Designing a nanobody against a phage gp6-like connector protein

The target is the phage gp6-like head-tail connector protein from a Phycisphaerales bacterium.

Target sequence: MPVFEITAESDAPRGWTFDVRLTDDGGVDLPDPRRLHLAWADYNLWSPDGADPPASVAGAVLTLLLDRRGLDLPTTLDAAVVRRLFPDADAIIPRLIRPA

Starting nanobody, numbered sequentially along the chain: QVQLVESGGGLVQAGGSLRLSCTASGYPLGNFITAWYRQAPGKERELVAAILGFVNISYADSVKGRFTISRDNTKNTVSLQMDSLKPEDTAVYYCNARNIISLGGSPEDFWGQGTQVTVSS

Backbone model:
């Protein structure tokens, strides 16, 4: 099955960036790593008590993207894209981070 | 840190069904690839099914169409529904969780203690 791994987390203006390795159905890593930007505002929306690590929120965003779009992801992307693509994103992402 | 507890194993006749459950404590499974492995006596441990999220699922060819892996984030639980069981499915079944967040380190793997499934003819 296609999977991802978050290999690095860095501070960025107004948020964080994450380096992401994608692996295809055959277990072969895609040659280009992805970079995901997570804004503080989106983090606060999806983790309102601030208790979740930023990488866990990024992981939930990537899980939703993989579930809905597969491996066809741009090399750089902003986590907010899921809110524009998927009307249910704000309901799903907190549940992907931790149980209700 | 992460502790995995399996349940639902037992003895069942061929053609019967069992439902295995794996409950995690200490950390949410949301950012984990969760899998069921099995090991029969004298054999290597083999992957049975794996899940990431809710719909990204993989099965071993030997169990496709008979086994269903599913996830319940409200209970931090991953389940394996096993239908049409055969004597060849007899094994110790292990829950595994692998963190997809490595941050440059080695990915952390966690294993349950295993639950015995025995399928009689």

Nothing here is measured: every structure and outcome is a computed prediction.

Problem. The starting nanobody is our parent sequence. A candidate changes tyrosine 27 to methionine, isoleucine 51 to phenylalanine and isoleucine 100 to arginine. The first two only graze the target, while Ile100 in CDR3 lies against target Phe4 and shares a backbone hydrogen bond with target Ile6. What happens?

Solution. Predicted affinity decreases sharply, and no reliable pose emerges. A charge beside Phe4 may be costly, but no mutation is isolated.

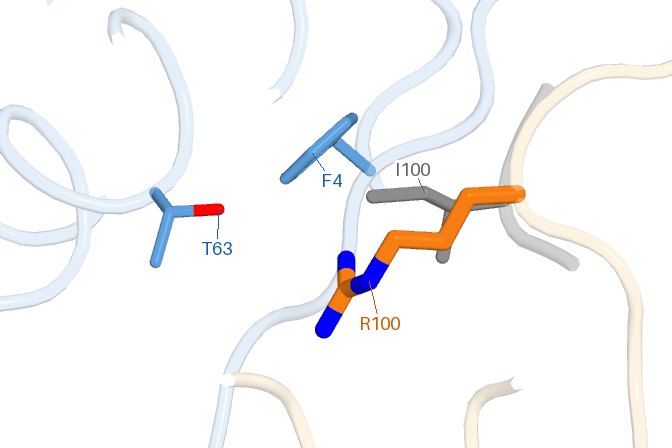
Isoleucine 100 to arginine near target Phe4 and Thr63, with the old side chain gray, the new one orange and target residues blue. These views use one predicted model apiece and draw its polar contacts as dashes; the text counts only contacts that most of the models share.

Problem. Take glycine 53 to serine, serine 58 to arginine and serine 102 to tyrosine. Gly53 brushes target Thr63 and Leu96, Ser58 touches target Met1, and Ser102 hydrogen-bonds to target Glu5 and Ile6. What do you expect?

Solution. The modelled interface deteriorates severely, leaving no dependable pose. All three side chains grow, so crowding is plausible.

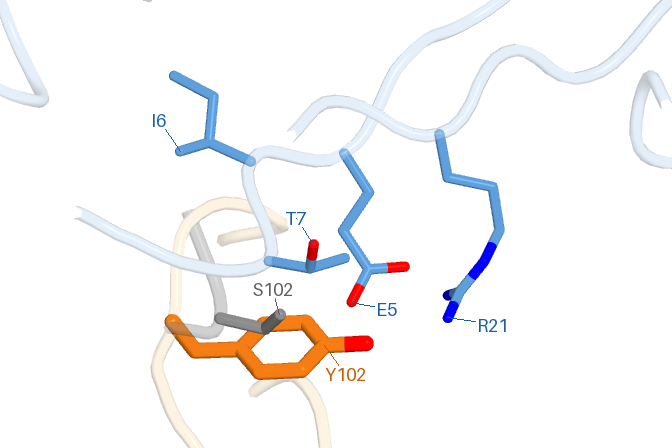
Serine 102 to tyrosine, overlaid on the parent's pose, near target Glu5, Ile6, Thr7 and Arg21.

Problem. Binder Leu103 contacts target Ala8 and Glu9 and bonds to target Ile6 through its backbone. How does leucine 103 to tryptophan fare?

Solution. It is predicted to impair binding. Tryptophan keeps those contacts and reaches target Ala55, but binder Ser102 loses a hydrogen bond to the Ile6 backbone. The bulky ring may displace its neighbour.

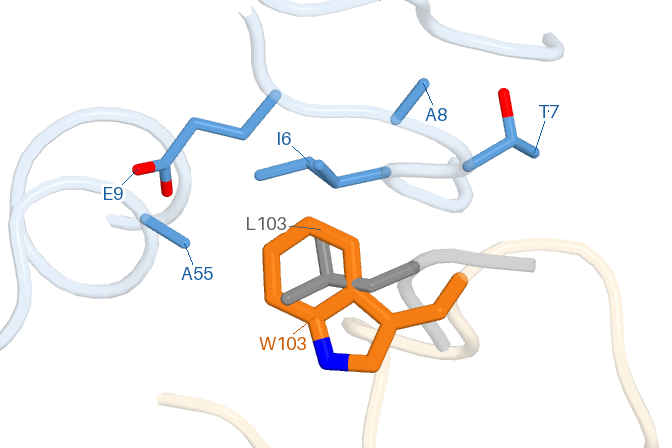
Leucine 103 to tryptophan beside target Ala8, Glu9 and Ala55.

Problem. Consider isoleucine 51 to arginine, valine 55 to asparagine and serine 102 to arginine. Ile51 skims target Met1, Val55 rests on target Asp67, and Ser102 bonds to target Glu5 and Ile6. Which way does this go?

Solution. Predicted affinity decreases greatly, with no credible pose. Arginine could in principle pair with Glu5, but may be too long for serine's place; the other mutations could equally be responsible.

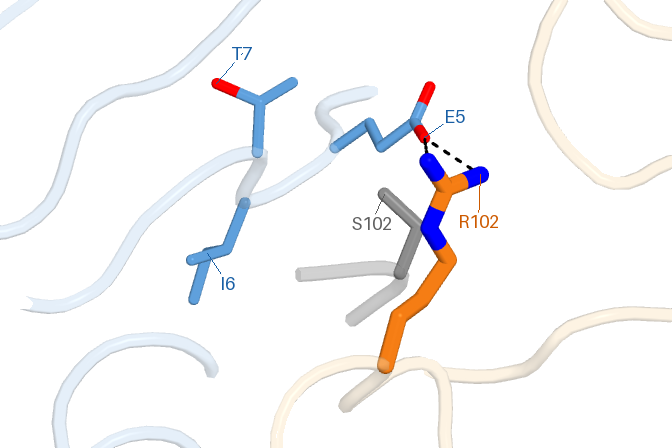
Serine 102 to arginine beside target Glu5, Ile6 and Thr7.

Problem. In CDR2, Leu52 sits against target Phe4. What does leucine 52 to tyrosine do?

Solution. This mutation alone is predicted to impair binding severely. No trustworthy pose remains to inspect, but the space beside Phe4 probably cannot accommodate a rigid ring with a polar tip.

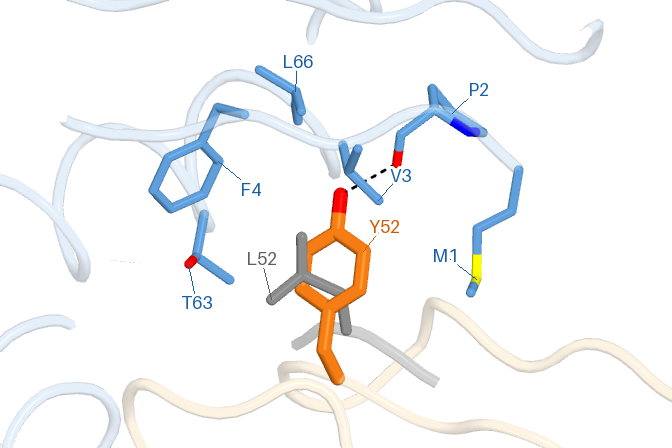
Leucine 52 to tyrosine among target Val3, Phe4, Thr63 and Leu66.

Problem. Now combine leucine 52 to tyrosine with isoleucine 51 to tryptophan and proline 107 to asparagine. Ile51 and Pro107 lightly touch target Met1 and Glu5, respectively. What follows?

Solution. Against the parent sequence, predicted affinity again decreases steeply, without a reliable pose. Tyr52 could explain this by itself, and its companions do not rescue it.

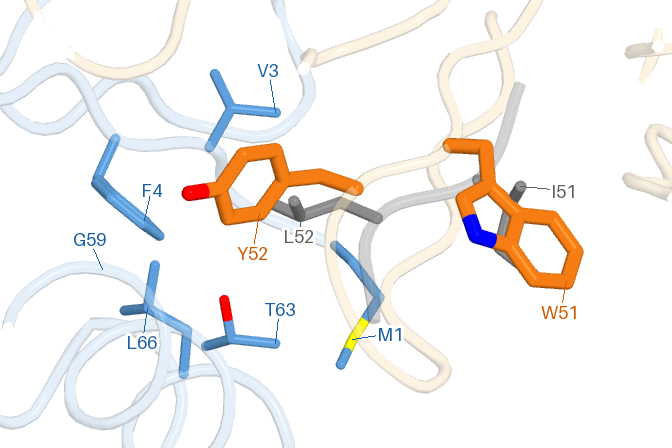
Leucine 52 to tyrosine and isoleucine 51 to tryptophan near target Met1, Phe4 and Thr63.

Problem. Try leucine 52 to asparagine, phenylalanine 54 to leucine and serine 102 to threonine. The old side chains meet target Phe4, Leu96 and Glu5, respectively. What is the effect?

Solution. The modelled interface deteriorates. Thr102 preserves serine's bonds, but Asn52 trades Phe4 for target Met1, and Leu54 leaves Leu96 while its backbone bonds to target Asp67. Lost hydrophobic packing is a likely cause, though the mutations cannot be separated.

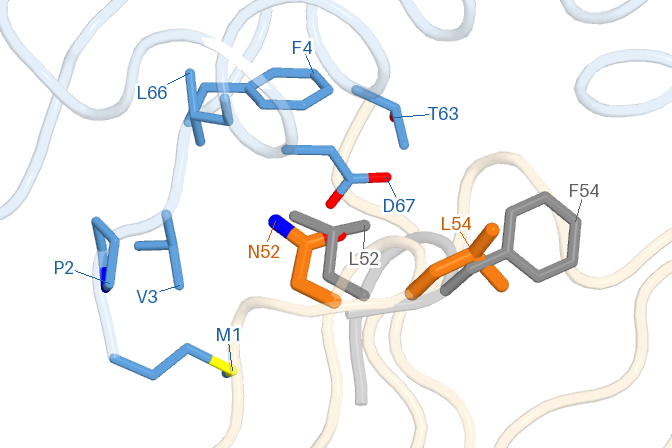
Leucine 52 to asparagine and phenylalanine 54 to leucine near target Met1, Phe4 and Asp67.

Problem. A candidate carries glycine 30 to serine, isoleucine 101 to phenylalanine and serine 102 to proline. Gly30 grazes target Leu96 and Ile97, Ile101 contacts target Ile6 and Ala55, and Ser102 bonds to target Glu5 and Ile6. Your guess?

Solution. Predicted affinity decreases drastically, and the pose is uncertain. Proline lacks both serine's hydroxyl and its backbone NH, so it may disrupt pairing with the target strand, although it is not tested alone.

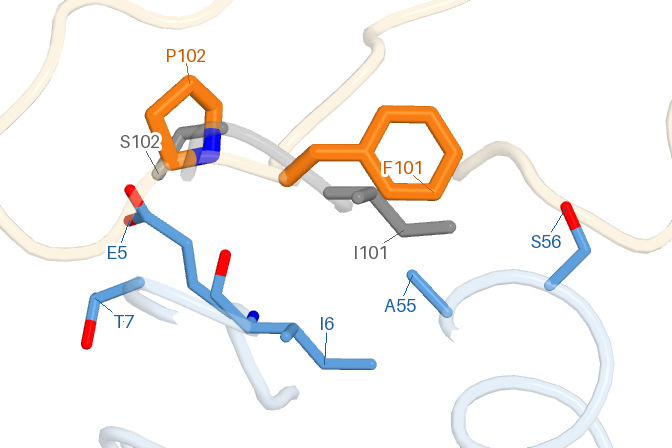
Isoleucine 101 to phenylalanine and serine 102 to proline, overlaid on the parent's pose, near target Glu5, Ile6 and Ala55.

Problem. Binder Ile100 touches target Phe4 and pairs with the backbone of target Ile6. What comes of isoleucine 100 to leucine?

Solution. It is predicted to improve binding, and this candidate becomes the parent sequence. Leu100 keeps both interactions. Binder Asn31 gains contact with target Gly59, while binder Ile33 and Ala50 ease away from target Val3 and Met1. Moving the side chain's branch outward may fit Phe4 better, but the contacts do not settle the reason.

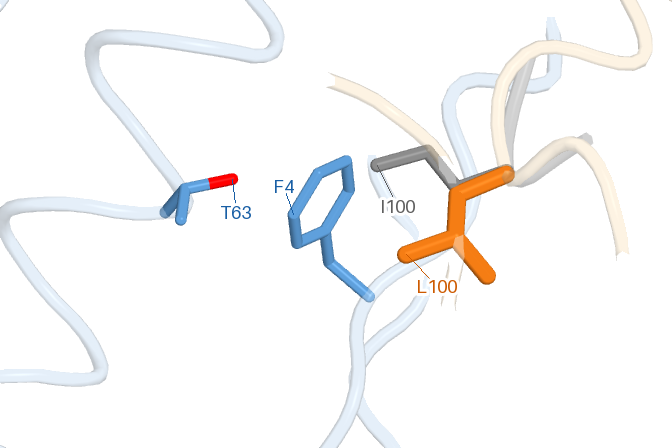
Isoleucine 100 to leucine beside target Phe4 and Thr63.

Problem. Binder Ser58 lies against target Met1. What about serine 58 to lysine?

Solution. Predicted affinity is essentially unchanged, so the parent sequence stays. Lysine still touches Met1, and a few contacts elsewhere disappear without evident cost. The position appears tolerant.

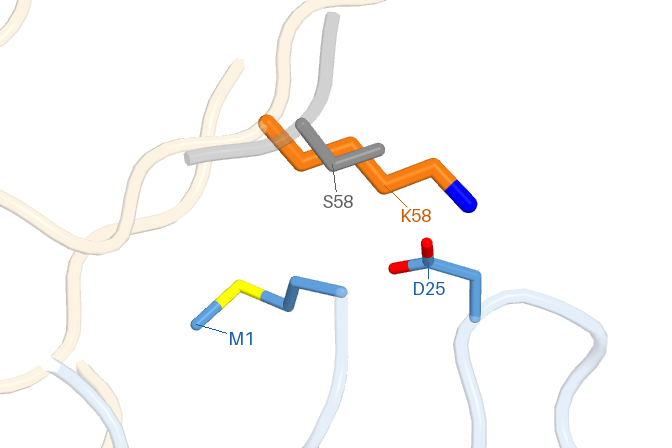
Serine 58 to lysine near target Met1 and Asp25.

Problem. Return to the binder residue facing target Phe4 and bonded to target Ile6. How does leucine 100 to histidine compare?

Solution. Predicted affinity decreases. Histidine retains both interactions and adds a hydrogen bond to the Phe4 backbone, while binder Tyr27 loses one to target Ser56. The new bond may not repay the cost of burying a polar ring.

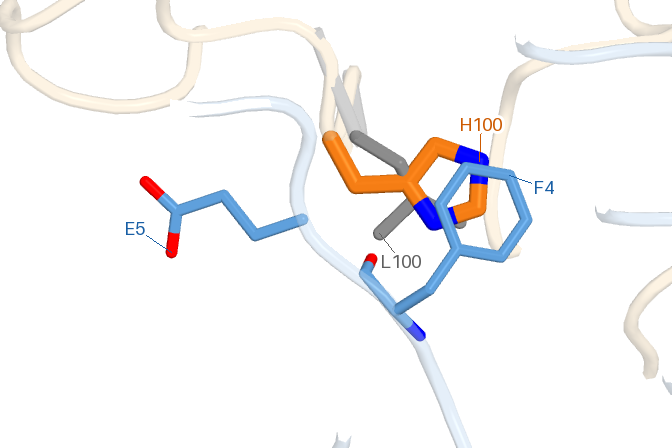
Leucine 100 to histidine beside target Phe4 and Glu5.

Problem. Change glycine 30 to serine, asparagine 31 to isoleucine and serine 58 to valine. Gly30 hardly reaches the target, Asn31 hydrogen-bonds to the backbone of target Ser56 and Ala60, and Ser58 meets target Met1. What results?

Solution. The modelled interface deteriorates greatly. Ser30 gains a bond to target Leu96 and Val58 retains Met1, but Ile31 merely touches target Gly59. Losing the amide's hydrogen bonds is a plausible cause, though not an isolated one.

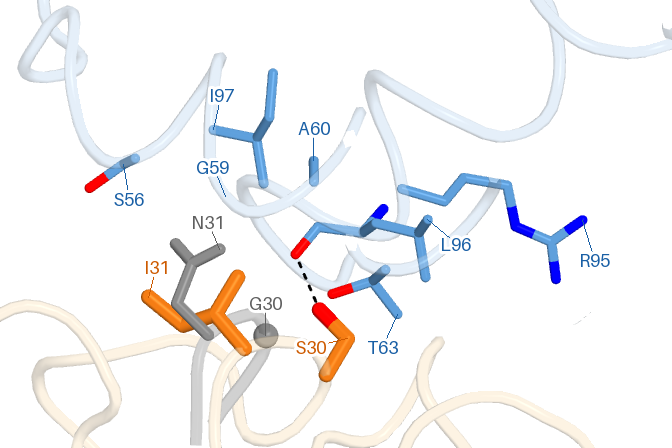
Asparagine 31 to isoleucine and glycine 30 to serine near target Ser56, Gly59, Ala60 and Leu96.

Problem. Take isoleucine 33 to valine, serine 58 to lysine and asparagine 99 to aspartate. Ile33 and Ser58 touch target Met1; Asn99 has no consistent target contact. What would you predict?

Solution. Predicted affinity increases, and all three join Leu100 in the parent sequence. Val33 and Lys58 still touch Met1, and Asp99 finds no steady partner on the target, so contacts do not explain the gain. Since Lys58 alone is neutral, the benefit presumably involves Val33, Asp99 or the combination.

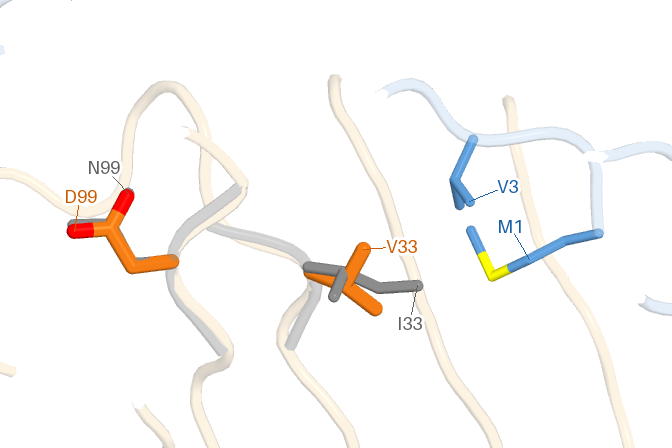
Isoleucine 33 to valine and asparagine 99 to aspartate, with target Met1 and Val3.

Problem. Binder Ala50 just brushes target Met1. What does alanine 50 to tyrosine bring?

Solution. It is predicted to impair binding heavily. Tyrosine contacts Met1 and bonds to its backbone, but binder Val33, Leu52 and Phe54 lose interactions with target Met1, Val3 and Asp67, respectively. The ring probably wedges the neighbouring surfaces apart.

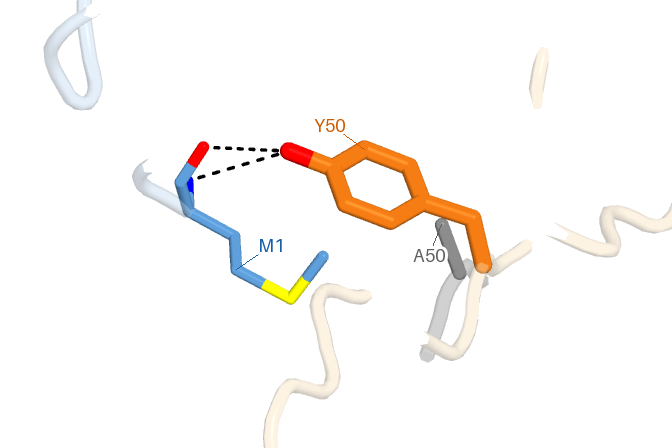
Alanine 50 to tyrosine beside target Met1.

Problem. Consider valine 33 to tryptophan, valine 55 to lysine and isoleucine 101 to histidine. These residues touch target Met1, Asp67 and Ala55, respectively. How does the candidate fare?

Solution. Predicted affinity decreases sharply, and the nanobody docks differently. Trp33 now meets target Ile97 through Pro99, Lys55 contacts target Glu5, and His101 skims target Asp67. Together, the larger side chains may be incompatible with the original arrangement.

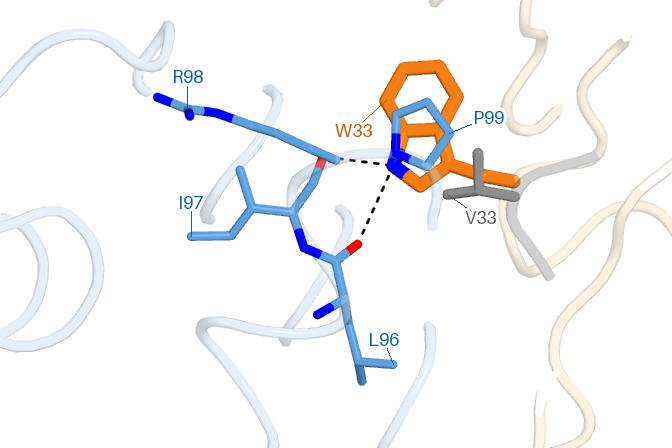
Valine 33 to tryptophan near target Ile97, Arg98 and Pro99, with the parent overlaid on the candidate's pose.

Problem. In CDR1, Leu29 only grazes target Pro99. What follows from leucine 29 to tyrosine?

Solution. Predicted affinity holds about level, and the parent sequence is retained. Tyrosine rests against Pro99, a contact perhaps too peripheral to matter.

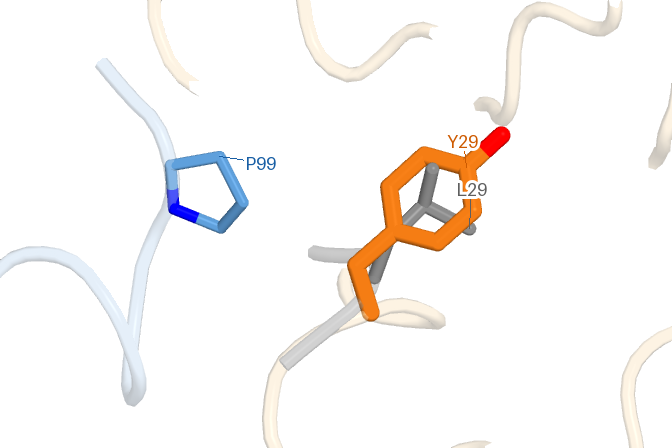
Leucine 29 to tyrosine beside target Pro99.

The best design therefore carries isoleucine 33 to valine, serine 58 to lysine, asparagine 99 to aspartate and isoleucine 100 to leucine. Its predicted binding is far better than the starting nanobody's, and its interface is modelled with confidence.

Final sequence: QVQLVESGGGLVQAGGSLRLSCTASGYPLGNFVTAWYRQAPGKERELVAAILGFVNIKYADSVKGRFTISRDNTKNTVSLQMDSLKPEDTAVYYCNARDLISLGGSPEDFWGQGTQVTVSS

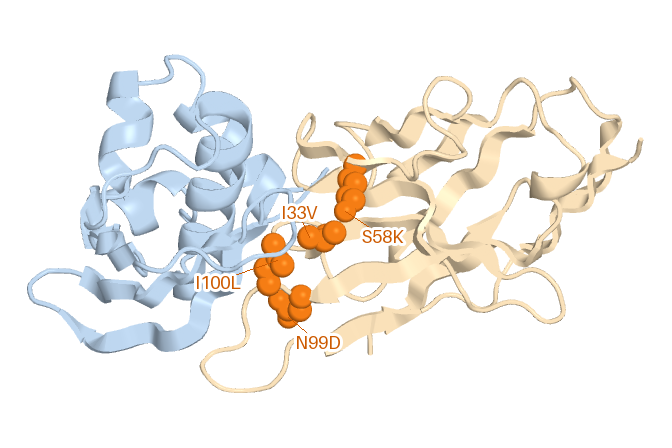
The final complex, with the target pale blue, the binder pale orange and side chains that differ from the start as orange spheres.

What does this target want? The predictions favor a CDR3 whose backbone, at 100 and 102 through 104, pairs with target Ile6 and Thr7. They prefer leucine at binder position 100 against target Phe4, and retain a small hydroxyl side chain at 102 for target Glu5. In CDR2, hydrophobic Leu52 and Phe54 cover target Phe4 and Leu96, while in CDR1 the Asn31 amide bonds to the target helix at Ser56 and Ala60. Binder Val33, Lys58 and Asp99 are favored as a group.

The predictions disfavor tyrosine at binder positions 50 and 52, tryptophan at 103 and histidine at 100. Combinations that replace Asn31 or Ser102 also fare poorly, though the blame is less certain. On this modelled surface, modest changes in shape do better than bulk that adds one contact at its neighbours' expense.